Target, an acyl-CoA thioesterase from Oxalobacteraceae (possibly one domain of it): MSQQQAIRQHESQDNPQQDQHQDPQQTARRQKALQDLQHNLKQVPSQDARPVHVMRQAIRWGDMDAFGHVNNTVYFRYMETARIAFLEQAAGAFDAAGEGPVIVTAYCNFGKQLTYPGEIEVRTFAGPAGRSSFEVTHEIRLVDADGEAGDVHAAGGGKVVWVDYKAEKSVPLPAALKAMLPAAA

Starting design, a 64-residue minibinder: MEETLTLEKGKYLIVLIYDKEEKKAKLLIYRDPDSKDPFFIAIFNVYHLDDLEEFIEKMAKSLD

Predicted structure:
């Protein structure tokens, strides 16, 4: 176990003055970001969760890298496509001149590889509404020869925040979208 | 402009790449140092992440 050797370059560049001047708001945001990532790393699909959206997408030949499997970065595009489809269904079309979604965290747990040719089914799940944000998760499943979605090949998600694109400020979630999200616990 | 931190925890290799100008980080976790692909990737905004070493150490605890 060589943890100390792996991090030495960062340690030499810490500025004690910066550490002593951290304000409470920055500390709280840092802790929340850490908590969110730790939670997302440990996410396990719930048997009782019902998706808010389901869509199928073709695996494209160009999605593969030189090693003959879908490149990991492409999984994020599959999830984004499904997420945008859900959001347009729930909140209508949005454009860059107005208000709409941004994703502030994106993650993926990669279980099984995907290969062209093939078809995937992406299931989208949503958490309770905050004022301007909510958690979204996705399951990516390979569709088998009988047209049924099989095992989860990857699972991911992120946090969606509604913003005014021009002002670069968060705004409340649209009422129509909030109506589709589960009640707060 | 980019900082890269690596940490080994047990068999896992954890890589954190921080782009200070973009205020974005990419976290990659591999099952072992010989793995060619990570099993977990996260991409997130880090406007408030001043101590990258502390952050990566705390993430490593989640693998136990």
């Amino acid at each position: 176990m060589s943890q100390q050797q792996a991090i030495r370059q960062h340690e030499s560049q810490d500025n004690p003055q910066q550490d002593q001047h951290q304000d409470p708001q920055q500390t709280a945001r840092r802790q929340k970001a850490l908590q969110d990532l730790q939670h997302n790393l440990k996410q396990v699909p719930s048997q009782d969760a019902r998706p808010v959206h389901v869509m199928r997408q073709a695996i494209r030949w160009g999605d593969m890298d030189a090693f003959g499997h879908v490149n990991n970065t492409v999984y994020f595009r599959y999830m984004e496509t499904a997420r945008i489809a859900f959001l347009e269904q729930a909140a209508g079309a949005f454009d860059a001149a107005g208000e709409g979604p941004v994703i502030v965290t994106a993650y993926c747990n990669f279980g099984k590889q995907l290969t062209y040719p093939g078809e995937i089914e992406v299931r989208t799940f949503a958490g309770p509404a905050g004022r301007s944000s909510f958690e979204v998760t996705h399951e990516i499943r390979l569709v088998d020869a009988d047209g049924e979605a099989g095992d989860v090949h990857a699972a991911g998600g992120g946090k969606v925040v509604w913003v005014d694109y021009k002002a670069e400020k968060s705004v409340p979630l649209p009422a129509a979208l909030k109506a589709m999200l589960p009640a707060a616990a | 402009m980019e900082e890269t931190l690596t940490l080994e925890k047990g068999k896992y290799l954890i890589v954190l790449i921080y782009d200070k100008e973009e205020k974005k980080a990419k976290l990659l976790i591999y099952r072992d140092p010989d793995s060619k692909d990570p099993f977990f990737i996260a991409i997130f905004n880090v406007y408030h992440l001043d101590d990258l070493e502390e952050f990566i150490e705390k993430m490593a605890k989640s693998l136990d």

The site combined a target strand, around Ala106 to Phe110, with a helical surface bearing Leu34, Leu37, Gln38 and Leu41. The binder's fourth strand paired with the target strand through backbone hydrogen bonds from Phe39, Ile41 and Ile43, while its helix rested Phe55 and Met59 on target Leu34 and Leu37.

All structures and binding effects described here were model predictions, not experimental measurements. Each variant was compared with the parent, the best design up to that point.

## Variant 1

With p.Asp37Arg and p.Ser62Ala, predicted binding was stronger. Binder Asp37 had only grazed target Asn72 and Gln113, whereas the longer, positive arginine formed a salt bridge with target Asp65. Binder Ala62 gave up the serine's hydrogen bond to target Gln38 but still packed against it. The charge pair was a plausible source of the gain, though neither replacement was tested alone. This variant became the parent.

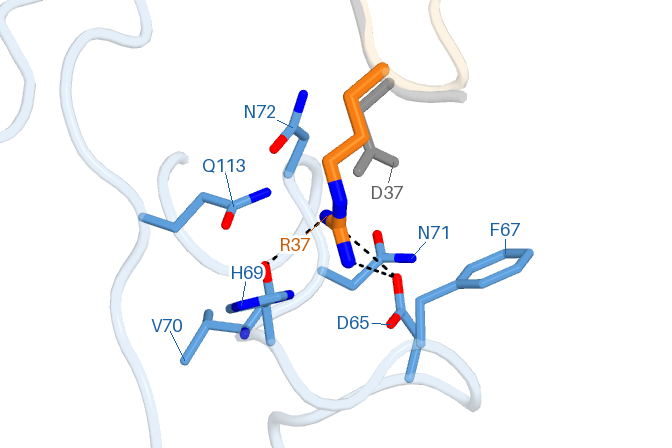
Binder p.Asp37Arg near target Asp65, Asn72 and Gln113, with the old side chain gray, the new one orange and target residues blue. These views use one predicted model apiece and draw its polar contacts as dashes; the description keeps to bonds found in a majority of the models.

## Variant 2

The replacements p.Glu2Lys and p.Lys58Ala left predicted binding about the same. Binder position 2 gained packing and a backbone hydrogen bond with target Glu11. Binder Ala58 kept the lysine's packing on target Leu34 and its backbone hydrogen bond to Gln38, suggesting that the long side chain had added little. The parent was retained.

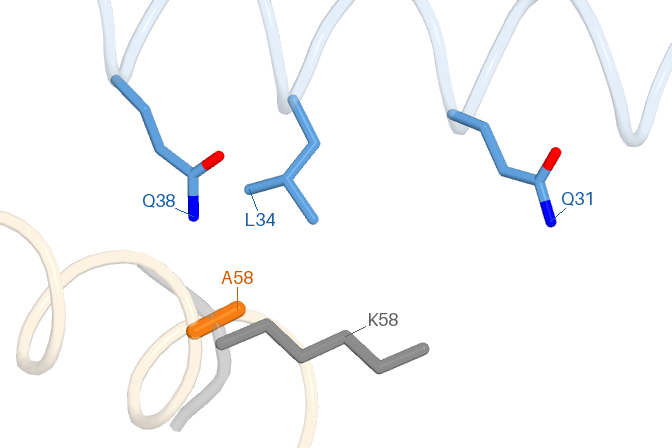
Binder p.Lys58Ala beside target Gln31, Leu34 and Gln38.

## Variant 3

The calculation disfavored the combination of p.Leu7Arg, p.Lys20Arg, p.Lys36Ala and p.Met59Trp. Binder Leu7 had packed on target Gln4 to Ala6, Lys20 had formed a salt bridge with Asp14, and Lys36 had lain against Phe67. None of their replacements held a steady contact. Binder Trp59 added target Leu41 to the methionine's partners, but the pose shifted, and the extra bulk apparently did not offset the losses. Nothing was kept.

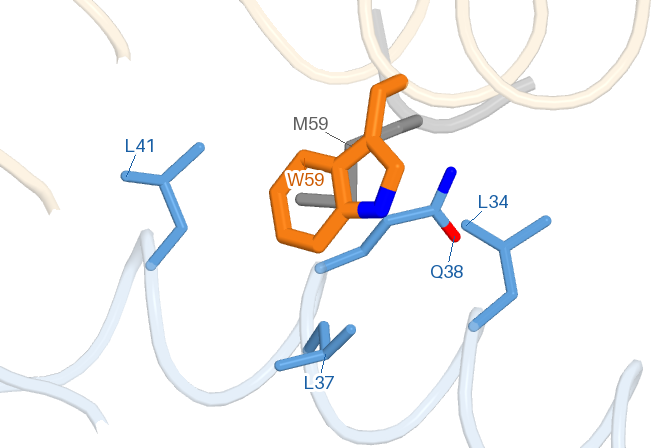
Binder p.Met59Trp among target Leu34, Leu37, Gln38 and Leu41.

## Variant 4

Predicted binding was far weaker with p.Glu3Asp, p.Leu27Ile, p.Arg37Asn and p.Tyr47Gly. No reliable pose emerged, so new contacts could not be read. In the parent, binder Glu3 and Arg37 had formed salt bridges with target Arg8 and Asp65, while Leu27 and Tyr47 were marginal contacts. Shortening one charged side chain and neutralizing the other may have broken those pairs. The parent stood.

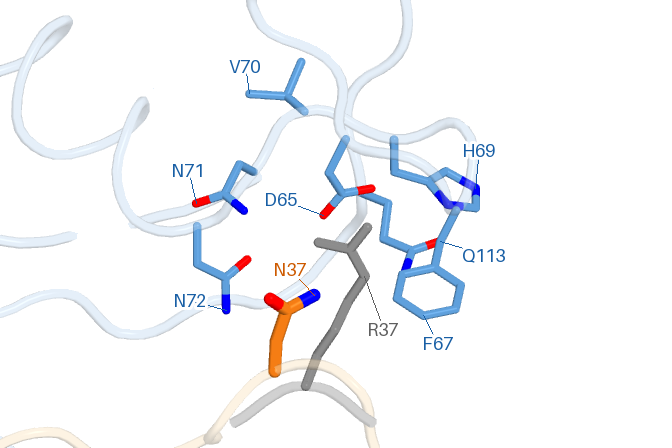
Binder p.Arg37Asn near target Asp65, Val70 and Asn72, with the variant laid onto the parent's pose.

## Variant 5

Together, p.Leu5Ala, p.Thr6Ile, p.Glu8Val and p.Lys9Leu were strongly disfavored by the calculation. Again the binder could not be placed with confidence. All lay in its first strand, where Leu5 had packed on target Arg8 and Thr6 had made a backbone hydrogen bond with target Ile7. Trimming the leucine and making its polar neighbors hydrophobic may have disturbed that pairing. The variant was dropped.

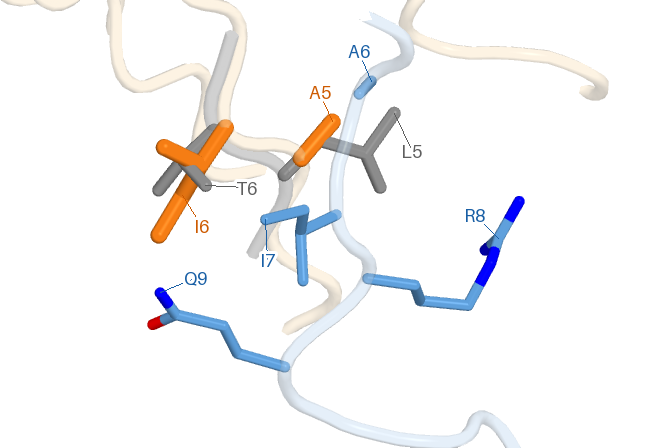
Binder p.Thr6Ile and p.Leu5Ala along target Ala6 to Gln9, with the variant laid onto the parent's pose.

## Variant 6

The set p.Glu8Arg, p.Asn45Pro, p.Tyr47Gln and p.Lys58Ala gave stronger predicted binding. The replaced residues themselves lost contacts. Binder Pro45 lacked the asparagine's backbone hydrogen bond to target Val104, Arg8 and Gln47 had no steady partners, and Ala58 retained only the backbone bond to target Gln38.

The pose shifted, however. Binder Met59 left target Leu34, but binder Glu51's predecessor, Asp51, packed on target Arg30, and binder Glu54 gained a salt bridge to Arg30 and a hydrogen bond to Gln31. This reseating of the helix probably explained the gain, which could not be assigned to any one replacement. The variant became the parent.

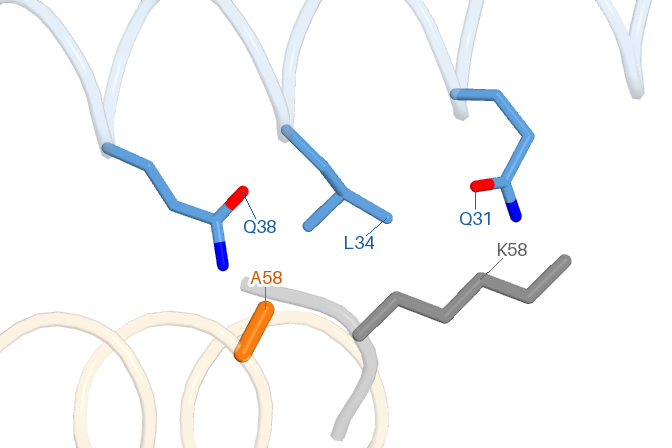
Binder p.Lys58Ala with target Gln31, Leu34 and Gln38.

## Variant 7

Introducing p.Phe40Arg and p.Phe55Leu made predicted binding much weaker. Binder Phe40 had bridged the target's helix and strand, packing on Asn40, Leu41 and Tyr107 to Asn109. Arginine hydrogen-bonded to the Asn40 backbone and to Asn109, but packed only on the latter. Binder Leu55 no longer reached target Arg30, and binder Ile29 and Phe39 lost target Leu41. The polar bonds seemed a poor exchange for broad aromatic packing, and the parent was kept.

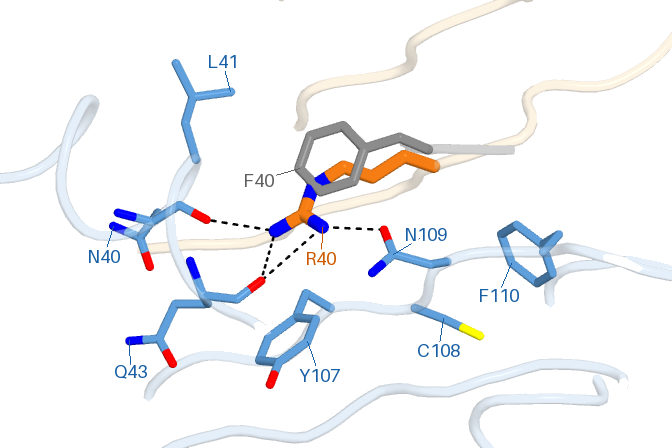
Binder p.Phe40Arg among target Asn40, Leu41, Tyr107 and Asn109.

## Variant 8

The calculation heavily disfavored p.Lys20Glu, p.Arg37Met, p.Phe44Gly and p.Met59Arg as a group. The binder adopted a different pose, in which its Glu20 found target Arg29. Binder Met37 lost the arginine's bonds to target Asp65 and the Val70 backbone. Binder Gly44 and Arg59 gave up firm packing on target Leu37, and a missing side chain and a charged one were probably ill suited to that leucine-rich surface. None was carried forward.

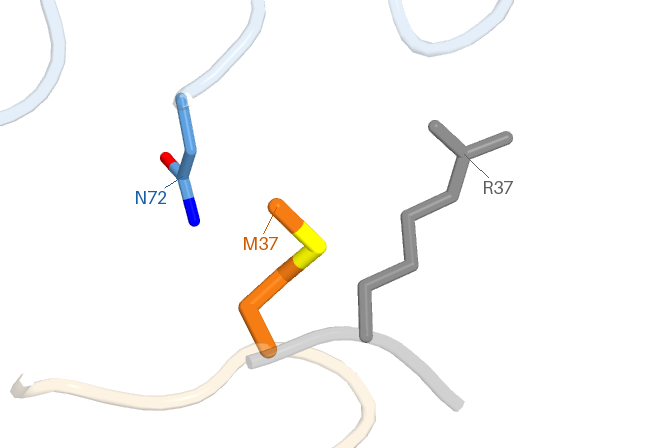
Binder p.Arg37Met near target Asn72, with the parent binder laid onto the new pose.

## Variant 9

Predicted binding weakened with p.Ala58Ile and p.Ala62Val. Binder Ile58 packed on target Leu34 and Gln38 in place of the alanine's backbone hydrogen bond, and Val62 reached beyond Gln38 to Leu41 and Lys42. Elsewhere, binder Arg37 gained target His69, but Phe39 lost target Leu41 and Glu54 lost target Gln31. Beta-branched residues suit helices less well than alanine and may also have crowded this face. Both alanines stayed.

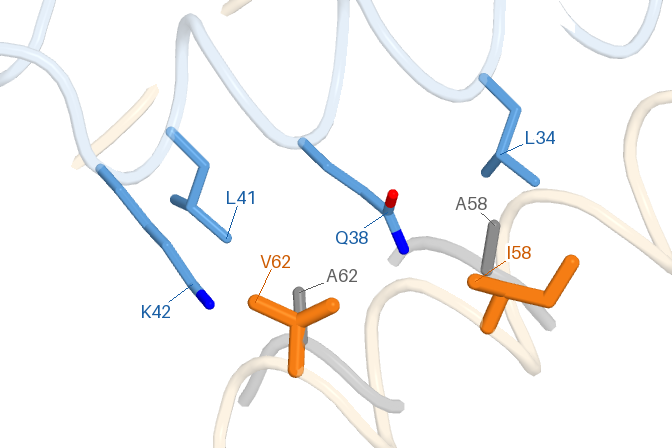
Binder p.Ala62Val and p.Ala58Ile facing target Leu34, Gln38, Leu41 and Lys42.

## Variant 10

The pair p.Phe39Trp and p.Ala62Lys led to far weaker predicted binding. Binder Trp39 kept the backbone bond to target Phe110 but lost the phenylalanine's packing on Leu41. Binder Lys62 still lay against target Gln38. The pose shifted, and binder Asp51 and Glu54 lost contacts with target Arg30, Gln31 and Leu34, suggesting that added bulk had displaced the helix. The parent was unchanged.

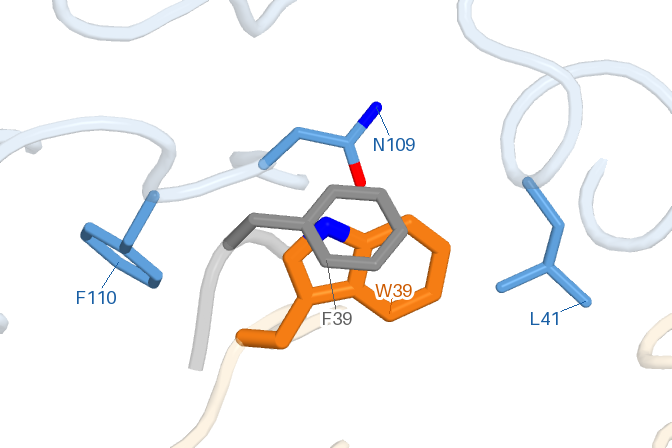
Binder p.Phe39Trp beside target Leu41, Asn109 and Phe110.

## Variant 11

A variant carrying p.Phe40Gln, p.Pro45Met, p.Glu54Asp and p.Ala58Ser was strongly disfavored by the calculation. It produced no dependable pose. Glutamine removed the ring that had spanned target Leu41 and Tyr107, and aspartate shortened the binder's reach toward target Arg30. Either could have mattered, but their effects were not separable from those of the other replacements. The variant was discarded.

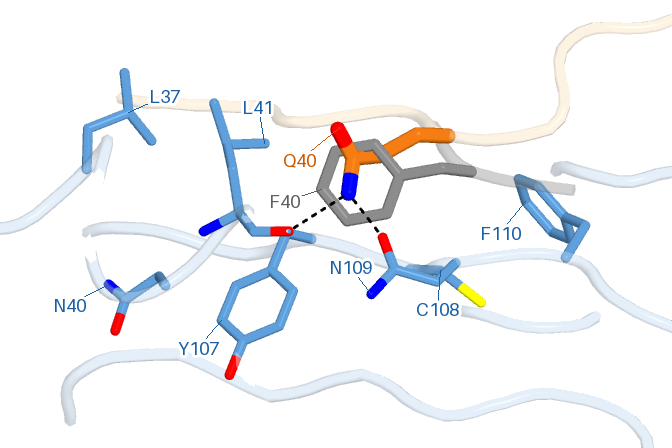
Binder p.Phe40Gln among target Leu37, Leu41, Tyr107 and Asn109.

## Variant 12

With p.Ile43Leu and p.Leu63Ala, predicted binding became much weaker. Binder Leu43 preserved the backbone bond to target Ala106, while Ala63 lost the leucine's packing on target Leu41. As the pose shifted, binder Phe55 left target Leu37 and Glu54 left target Gln31 and Leu34. Leu63 may have anchored the end of the helix, although leucine's lower preference for strands at position 43 could also have contributed. The parent remained.

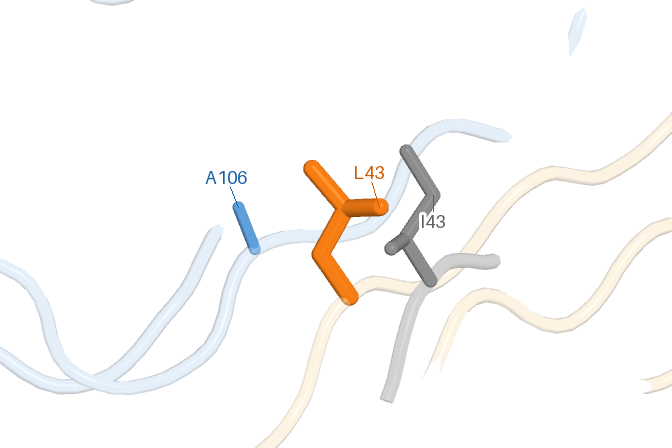
Binder p.Ile43Leu next to target Ala106.

## Variant 13

The calculation favored p.Met1Gly with p.Asp51Glu. Binder position 1 had no steady target contact before or after. Binder Glu51 packed on target Arg30 as the aspartate had, and neighboring Asp50 gained a hydrogen bond to target His21. Glutamate suits a helix better and keeps a negative charge near the arginine, which may have helped, though it was not tested alone. This variant became the parent.

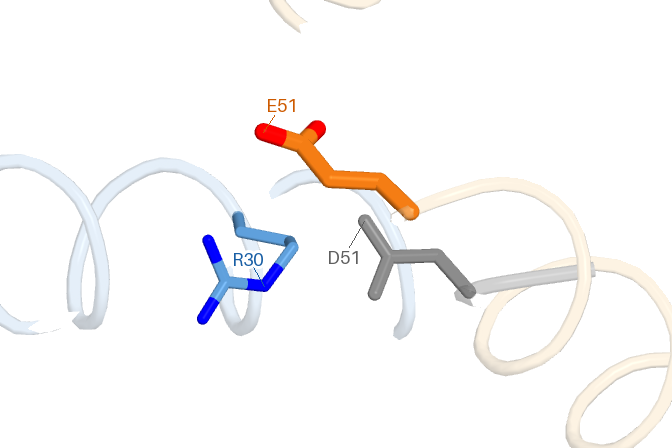
Binder p.Asp51Glu against target Arg30.

## Variant 14

Weaker predicted binding followed p.Lys24Arg and p.Arg31Glu. Neither binder position touched the target steadily in either design, so the contacts did not explain the result. Both replacements were dropped.

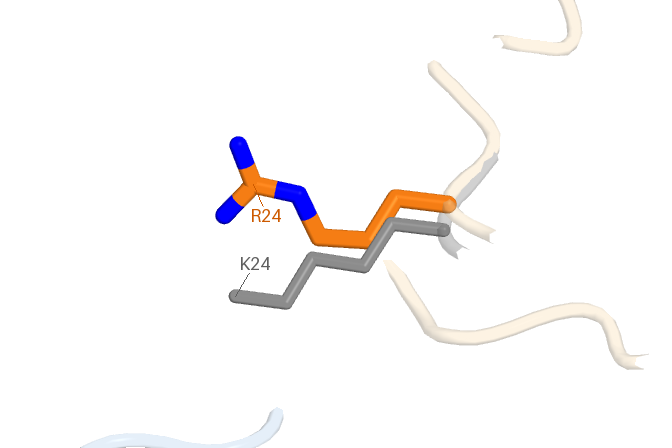
Binder p.Lys24Arg, with no target residue close enough to be drawn.

## Variant 15

For p.Phe40Ser with p.Met59Leu, predicted binding was far weaker. Binder Ser40 offered only a hydrogen bond to target Asn109 in place of the ring's extensive packing. Binder Leu59 merely brushed the target leucines, where methionine had packed on Leu37, Gln38 and Leu41. The shifted pose brought some peripheral contacts but separated the binder from target Tyr107 and His21. Loss of central packing was the likely cause, and the parent was retained.

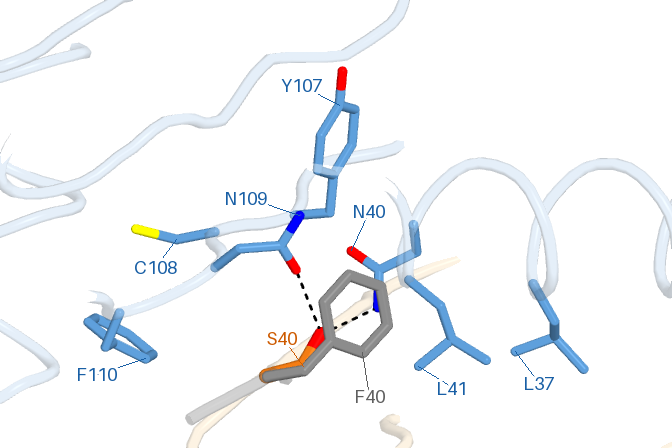
Binder p.Phe40Ser among target Leu37, Leu41, Tyr107 and Asn109.

## Final design

Variant 13 was the best overall, with a confidently modelled interface and far stronger predicted binding than the starting design. It carried p.Met1Gly, p.Glu8Arg, p.Asp37Arg, p.Asn45Pro, p.Tyr47Gln, p.Asp51Glu, p.Lys58Ala and p.Ser62Ala.

Final sequence: GEETLTLRKGKYLIVLIYDKEEKKAKLLIYRDPDSKRPFFIAIFPVQHLDELEEFIEAMAKALD

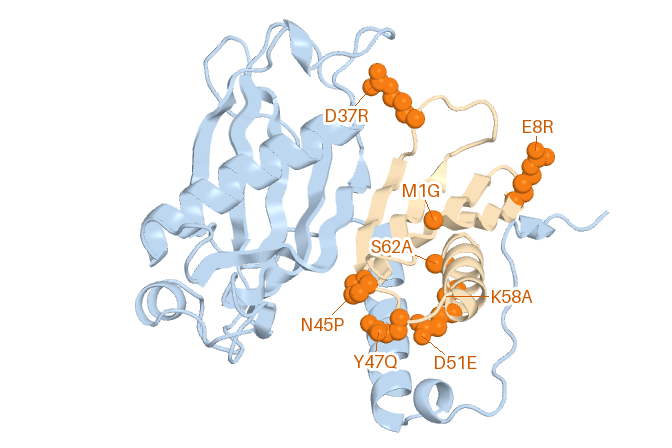
The whole final complex, with the target pale blue, the binder pale orange and side chains that differ from the start shown as orange spheres.

## What the predictions favored

The predictions favored a binder strand paired with target Ala106, Cys108 and Phe110, with Ile41 covering target Phe76 and Phe110. A large aromatic residue at binder position 40 appeared central. Every variant placing a polar residue there fared far worse, although each carried other replacements. Target Leu34, Leu37 and Leu41 were best covered by the binder's existing hydrophobic residues, notably Phe39, Phe44, Phe55, Met59 and Leu63.

On the binder helix, the calculation preferred alanine at positions 58 and 62, opposite target Gln38, and glutamate at 51 and 54, near target Arg30. The best design also kept binder His48 and Asp50 bonded to target His21, and the first binder strand paired with target Ile7. Arginine at binder position 37 accompanied an early gain, but its salt bridge to target Asp65 was not among the final design's contacts.

Changes to avoid, judging from these combined replacements, were shrinking or adding charge to the central hydrophobic residues, adding bulk at binder positions 39, 59 or 62, and extensively rewriting the first strand. Extra contacts at a replaced residue were no assurance of stronger predicted binding when contacts were lost elsewhere.